# Side-chain choices for a minibinder against an usher protein

A phenylalanine sits on a strand of the *Haemophilus influenzae* usher protein, amid a largely nonpolar patch bordered by polar residues. A 65-residue minibinder is modelled against this patch through its first and third helices. All structures and binding changes here come from computation, not laboratory measurement.

Target sequence: MIDFETKRNRLVLFNLTRTNGELLPMASEAYDEQGQFVGYVVQNGVLFAGGLQQPKGTIKVSWGNGEQNQCHFDYSVNLDNATQMQQYEKVCQ

Starting binder: VYEKYLKSIKLLVGYAEHMANSMSPKDKKEVMRLVRKAAKEAIKNGTSIKGFAFRIAEIIDKVLN

Structure prediction before any mutation:
Amino acid sequence: MIDFETKRNRLVLFNLTRTNGELLPMASEAYDEQGQFVGYVVQNGVLFAGGLQQPKGTIKVSWGNGEQNQCHFDYSVNLDNATQMQQYEKVCQ
Amino acid sequence: VYEKYLKSIKLLVGYAEHMANSMSPKDKKEVMRLVRKAAKEAIKNGTSIKGFAFRIAEIIDKVLN
């Protein structure tokens, strides 16, 4: 009864901006601390992140080779909330 | 504007396919069928990118239960 853990709220939405206030490039790729791909940046700088294995951690976003084509941000999300998609505002640095 | 919208729909379909690659072949087939159908409906009806993303999450939950 109380163990109705579900996979319904695995998607989290991050509204990302860079430190200079610019939006991240569309099709930027995001990875967790394990190197697992967790999503793409779509229009308006929005990262659709799924498959997060932990409620908090760091996500690296990359749109090319080298440190100048990547950034990261820390997150803390509630993976147990199955009733709505969670949204967060983050600066990716 | 419309080009960015179509690209975003396409990226989300690709994301759904990536998630489905860890599923059984049967579940992947069903998820991708429903996701592609939902993408066509989203484009036809002008569904927001956030709305389409919700629809993908619903489809995955429905197939995997």

Mutations always refer to the binder, and each variant is made from the best design so far.

## Ala57→Gln

Ala57, on helix 3, touches target Leu11. True or false: the Ala57→Gln variant and the starting design bind about equally?

Result: False; predicted binding is far better, and the mutation is carried forward. Gln57 meets target Arg10 and hydrogen-bonds to the backbone of target Leu11, probably anchoring helix 3 to that loop. Binder Ile60 and Asp61 also reach target Asn9, although binder Tyr15 loses some contacts.

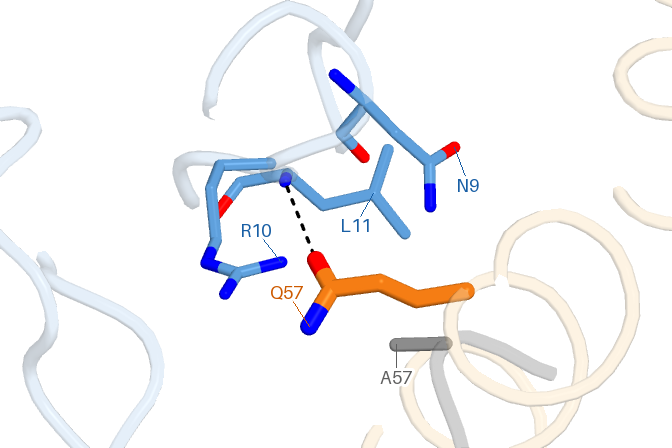
Ala57→Gln, with the old side chain gray, the new one orange, and target Asn9, Arg10 and Leu11 blue. The close-ups each come from a single predicted structure, whose polar contacts are dashed; the text goes by what most predictions agree on, which may be fewer bonds.

## Leu11→Trp + Ile49→Phe

Binder Leu11, on helix 1, rests against target Ala27, Tyr40 and Val42; Ile49, on helix 3, touches target Phe48. Would Leu11→Trp + Ile49→Phe hurt binding?

Result: Yes, it is predicted to hurt greatly. No reliable binding arrangement emerges. The larger rings may crowd the interface, but neither can be blamed individually.

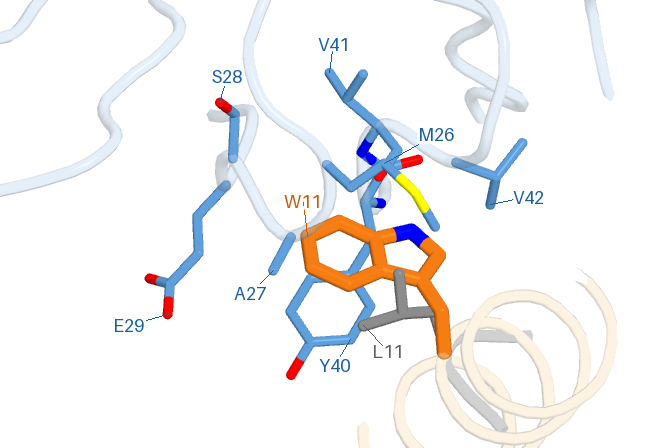
Leu11→Trp overlaid on the earlier pose, near target Ala27, Tyr40 and Val42.

## Lys4→Asp

Lys4, on helix 1, contacts target Met26. Should the Lys4→Asp variant bind worse than the best design so far?

Result: No, it is expected to bind better, and it is kept. Asp4 retains target Met26 and adds target Gln43, suggesting that the shorter, acidic side chain suits this edge.

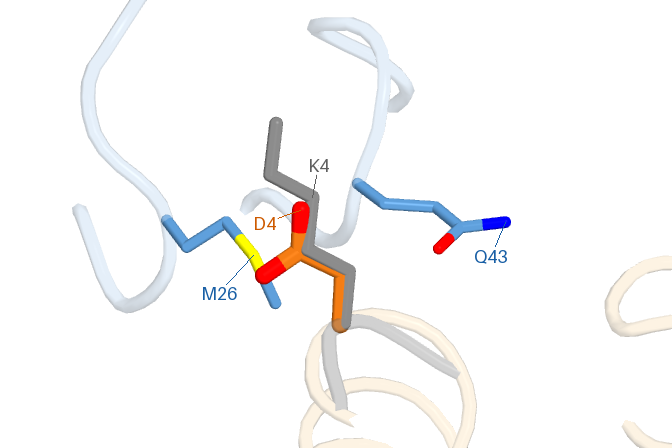
Lys4→Asp beside target Met26 and Gln43.

## Ser8→Val

Ser8, on helix 1, touches target Val42 and hydrogen-bonds to the backbone of target Gln43. If built, would Ser8→Val beat the best design so far?

Result: Probably not; it is predicted to fall far short. The binder cannot be placed with confidence. Valine lacks the hydroxyl for that hydrogen bond, and its branch may not fit.

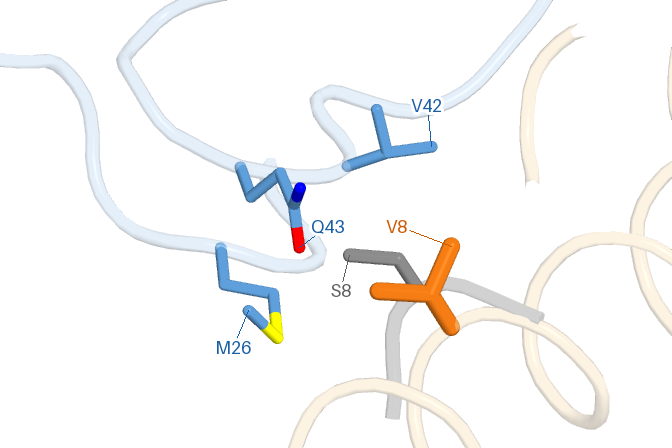
Ser8→Val near target Met26, Val42 and Gln43.

## Tyr15→Thr

Tyr15, on helix 1, lies against target Leu11, Val38 and Gly50. Does Tyr15→Thr raise, lower or preserve binding?

Result: It preserves predicted binding and is not adopted. Thr15 touches target Gly39 and hydrogen-bonds to the backbone of target Tyr40. Binder His18 and Met19 gain contacts, which may offset losses elsewhere.

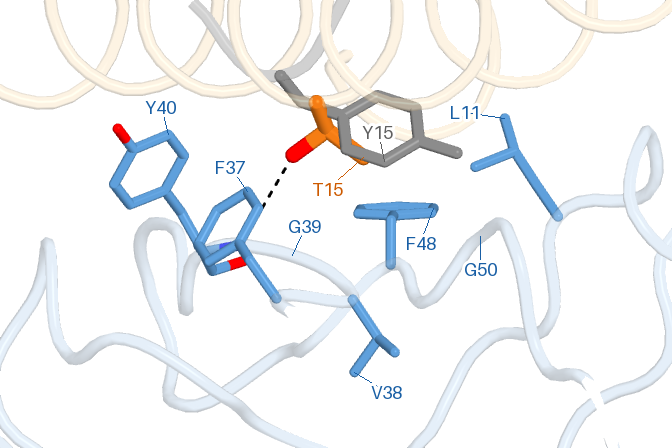
Tyr15→Thr among target Leu11, Val38, Gly39 and Tyr40.

## Leu12→Lys + Asp61→Ala

Leu12, on helix 1, touches target Phe48. Asp61, on helix 3, hydrogen-bonds to target Asn9 and forms a salt bridge with target Arg10. True or false: Leu12→Lys + Asp61→Ala leaves binding about equal?

Result: False; computed binding is far worse, with no dependable pose. Burying a charge against an aromatic patch could be costly, as could losing the polar links; their effects are not separated here.

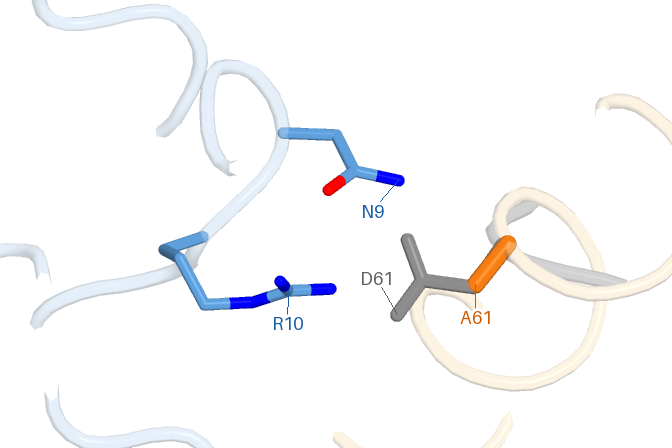
Asp61→Ala overlaid on the earlier pose, beside target Asn9 and Arg10.

## Leu11→Ala + Lys50→Leu

Binder Leu11 covers target Ala27, Tyr40 and Val42. Lys50, on helix 3, lies along target Leu13, Phe48 and Met85 and hydrogen-bonds to target Gln87. Would Leu11→Ala + Lys50→Leu hurt binding?

Result: Yes, a large loss is predicted. The binder's placement becomes uncertain, perhaps because helix 1 loses packing just as helix 3 loses a hydrogen bond.

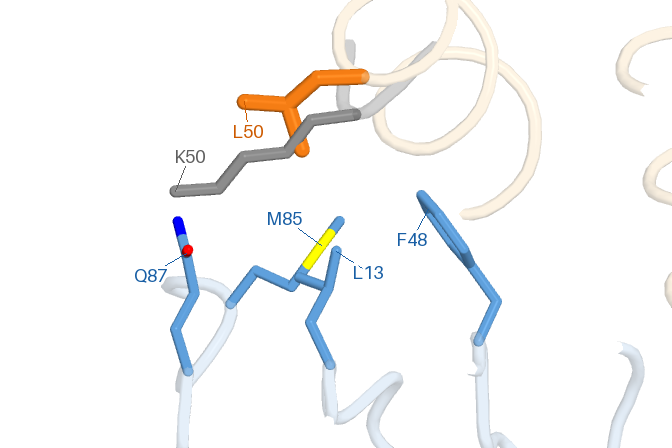
Lys50→Leu near target Leu13, Phe48, Met85 and Gln87.

## Ala53→Leu

Ala53, on helix 3, sits against target Phe48. Should Ala53→Leu bind worse than the best design so far?

Result: Yes, far worse in the prediction. Leu53 reaches target Leu11, Phe48 and Met85, but binder Leu12 loses target Phe48 and binder Tyr15 changes partners. The extra bulk probably disturbs how helix 1 sits.

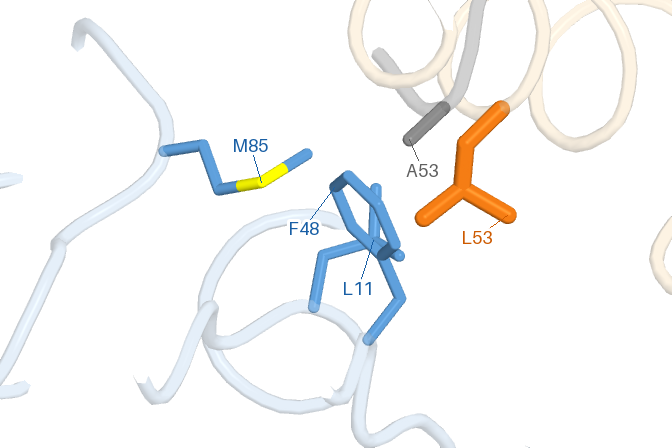
Ala53→Leu with target Leu11, Phe48 and Met85.

## Val1→Ser + Phe54→Met

Val1, in the binder's terminal loop, grazes target Gln43; Phe54, on helix 3, contacts target Met85. If built, would Val1→Ser + Phe54→Met beat the best design so far?

Result: Most likely, yes; predicted binding improves, and both mutations are carried forward. Ser1 and Met54 keep the same partners, so the contacts neither explain the gain nor show which mutation supplies it.

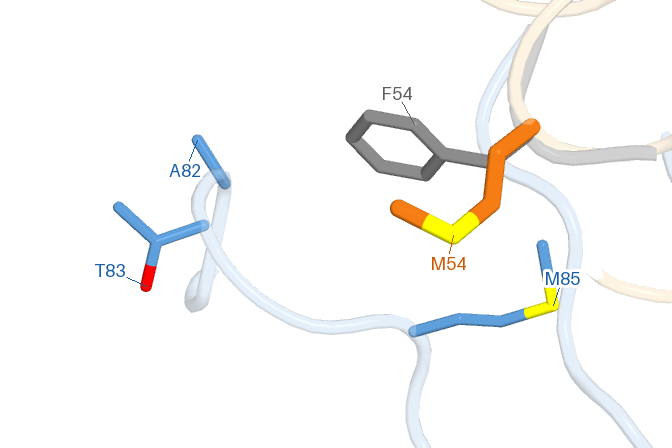
Phe54→Met beside target Ala82, Thr83 and Met85.

## Asp4→Leu + Leu11→Ala

Asp4 touches target Met26 and Gln43, while binder Leu11 spans target Ala27, Tyr40 and Val42. Does Asp4→Leu + Leu11→Ala raise, lower or preserve binding?

Result: It lowers predicted binding. Leu4 keeps only target Gln43, Ala11 keeps only target Tyr40, and binder Lys7 loses target Met26. Thinner packing along helix 1 is a plausible cause.

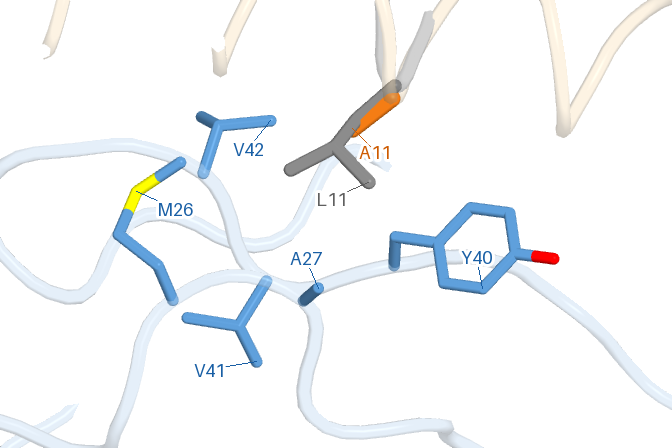
Leu11→Ala facing target Met26, Ala27, Tyr40 and Val42.

## Leu12→Ile

Leu12 leans on target Phe48. True or false: Leu12→Ile and the best design so far bind about equally?

Result: True, as modelled, so leucine stays. Ile12 touches target Val42 and Phe48, while other contacts rearrange. A nonpolar side chain of the same size apparently does the same job.

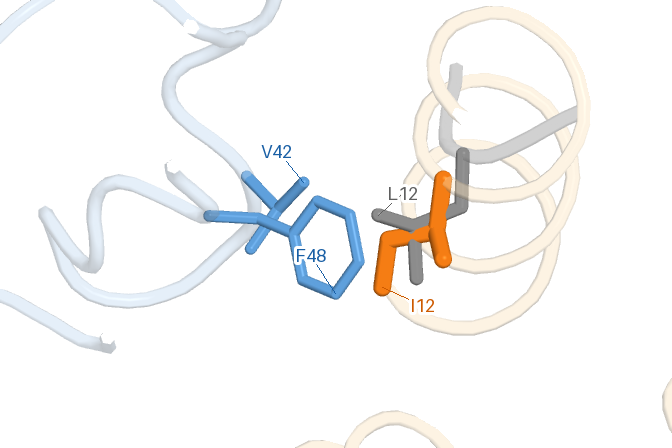
Leu12→Ile beside target Val42 and Phe48.

## Lys7→Ala + Lys62→Glu

Lys7, on helix 1, contacts target Met26; Lys62, on helix 3, has no consistent target partner. Would Lys7→Ala + Lys62→Glu hurt binding?

Result: No, little effect is expected, and neither is adopted. Ala7 only brushes target Met26, and Glu62 remains unengaged, suggesting that neither lysine contributes much.

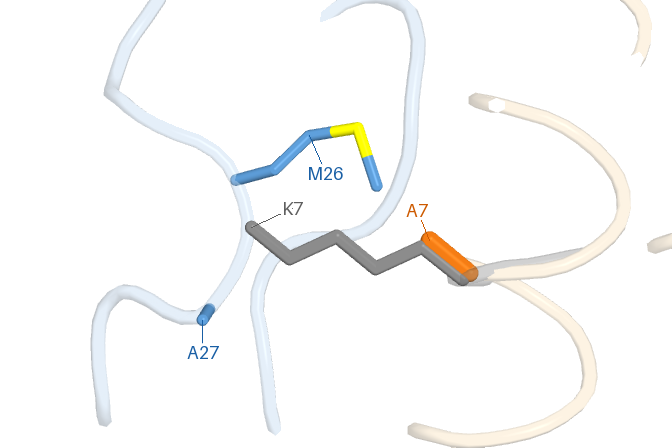
Lys7→Ala near target Met26 and Ala27.

## Ile49→Leu

Ile49 rests on target Phe48. Should Ile49→Leu bind worse than the best design so far?

Result: No, predicted binding is about the same, and isoleucine stays. Leu49 keeps target Phe48 and adds target Gln43, while binder Met54 loses target Met85. The two isomers seem interchangeable here.

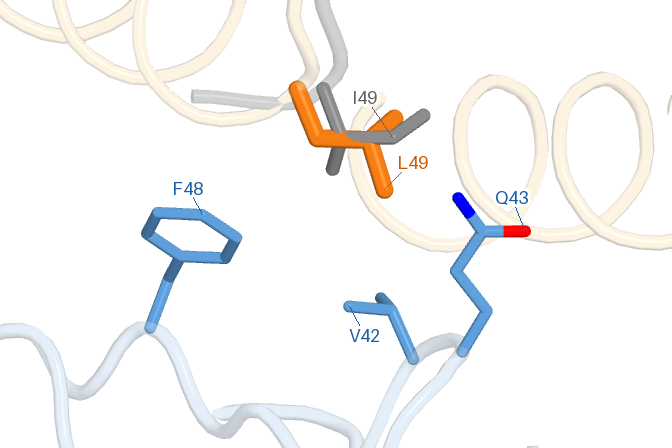
Ile49→Leu with target Val42, Gln43 and Phe48.

## Tyr15→Val + Lys50→Val

Tyr15 contacts target Leu11, Val38 and Gly50; Lys50 contacts target Leu13, Phe48 and Met85. If built, would Tyr15→Val + Lys50→Val beat the best design so far?

Result: Probably not; they are predicted to be even, so the pair is set aside. Val15 meets target Gly39 and Tyr40, while Val50 hardly reaches the target. Binder His18 bonds to the backbone of target Phe37, and binder Met19 meets target Asn9 and Arg10, possibly compensating.

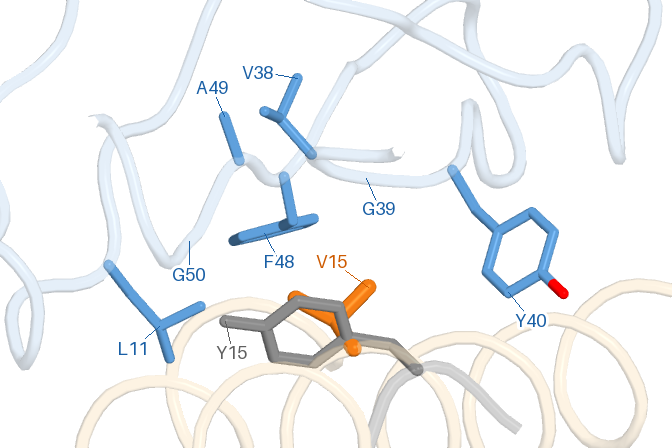
Tyr15→Val among target Val38, Gly39, Tyr40 and Gly50.

## Leu11→Ala + Tyr15→Ile

Binder Leu11 touches target Ala27, Tyr40 and Val42; one turn along, Tyr15 touches target Leu11, Val38 and Gly50. Does Leu11→Ala + Tyr15→Ile raise, lower or preserve binding?

Result: It preserves computed binding and is not carried forward. Ala11 retains only target Tyr40, but Ile15 meets target Gly39, Tyr40 and Phe48, and binder His18 and Met19 again gain contacts. This may explain why Ala11 is tolerated here, unlike in its earlier pairings.

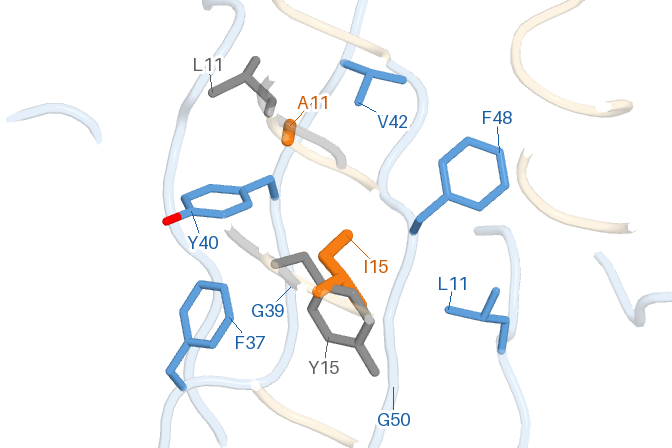
Leu11→Ala + Tyr15→Ile near target Gly39, Tyr40, Val42 and Phe48.

## Asp4→Tyr + Asp61→Phe

Asp4 contacts target Met26 and Gln43, and Asp61 pairs its charge with target Arg10. True or false: Asp4→Tyr + Asp61→Phe leaves binding about equal?

Result: True, by prediction, and both aspartates stay. Tyr4 keeps the same partners, while Phe61 makes no lasting contact. The salt bridge appears dispensable, at least in this combination.

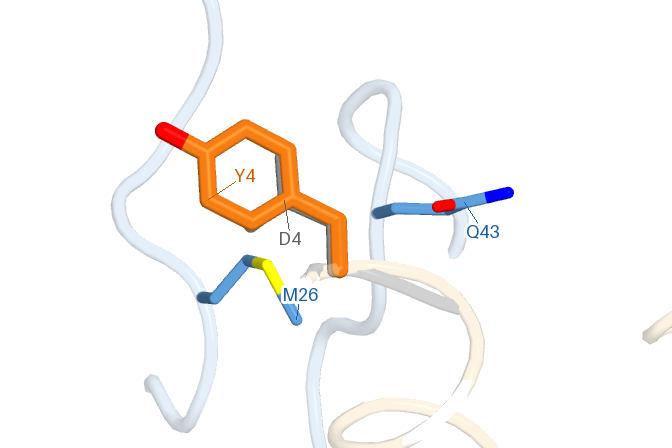
Asp4→Tyr beside target Met26 and Gln43.

## Ser8→Trp

Ser8 lies against target Val42, hydrogen-bonded to the backbone of target Gln43. Would Ser8→Trp hurt binding?

Result: Yes, it is predicted to hurt severely. No trustworthy complex emerges, probably because the large indole ring cannot fit where serine approaches the strand.

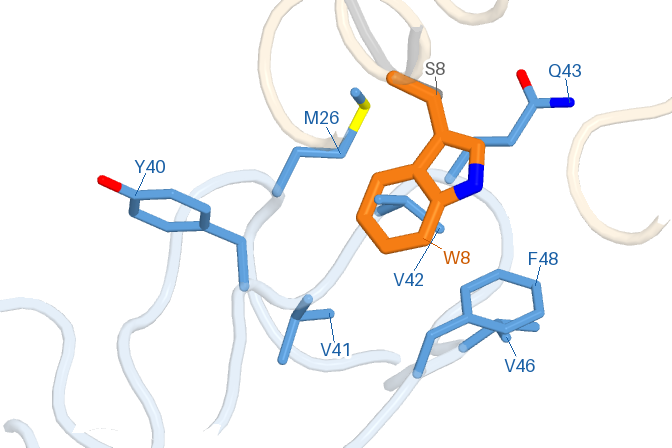
Ser8→Trp overlaid on the earlier pose, near target Met26, Val42 and Gln43.

## Ser8→Asp

Ser8 offers its hydroxyl to the backbone of target Gln43, next to target Val42. Should Ser8→Asp bind worse than the best design so far?

Result: Yes, it is expected to bind far worse. Asp8 touches both residues and is modelled with hydrogen bonds to target Gln43, yet binder Tyr5 loses its backbone hydrogen bond to that glutamine. This loss and partial burial of a charge may outweigh the new contacts.

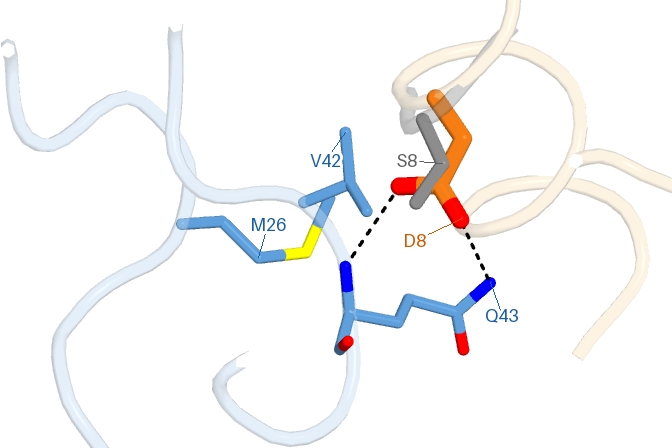
Ser8→Asp with target Met26, Val42 and Gln43.

## The resulting design

The best design overall carries Val1→Ser + Lys4→Asp + Phe54→Met + Ala57→Gln. It has a confidently modelled interface and is predicted to bind far better than the start.

Final binder: SYEDYLKSIKLLVGYAEHMANSMSPKDKKEVMRLVRKAAKEAIKNGTSIKGFAMRIQEIIDKVLN

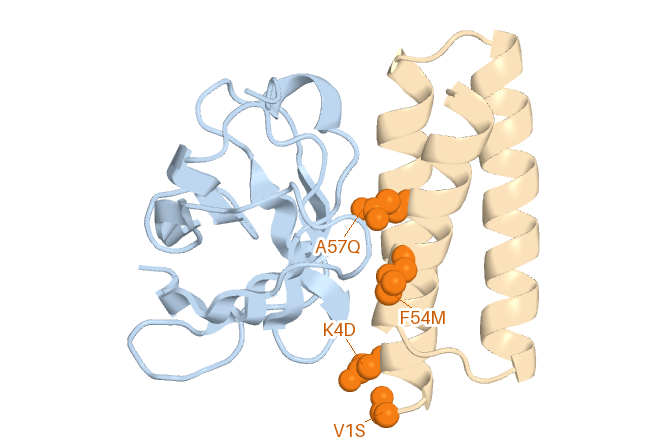
The final complex, with the target pale blue, the binder pale orange, and side chains that differ from the start as orange spheres.

## What this target wants

The predictions favor small residues where the helices approach the strands: serine at binder position 8, bonded to the backbone of target Gln43, and alanine at 53, against target Phe48. They also favor glutamine at 57, reaching the backbone of target Leu11, and aspartate over lysine at 4. Ser1 and Met54 are favored as a pair.

Around target Phe48, leucine or isoleucine serves at binder positions 12 and 49. Leucine is the safest choice at binder position 11, while 15 accepts tyrosine or threonine and, in the pairings tried, valine or isoleucine.

The predictions argue against valine, tryptophan or aspartate at 8 and leucine at 53. Paired mutations also suggest caution with aromatic rings at 11 and 49, lysine at 12, and trimming position 11 without compensating contacts.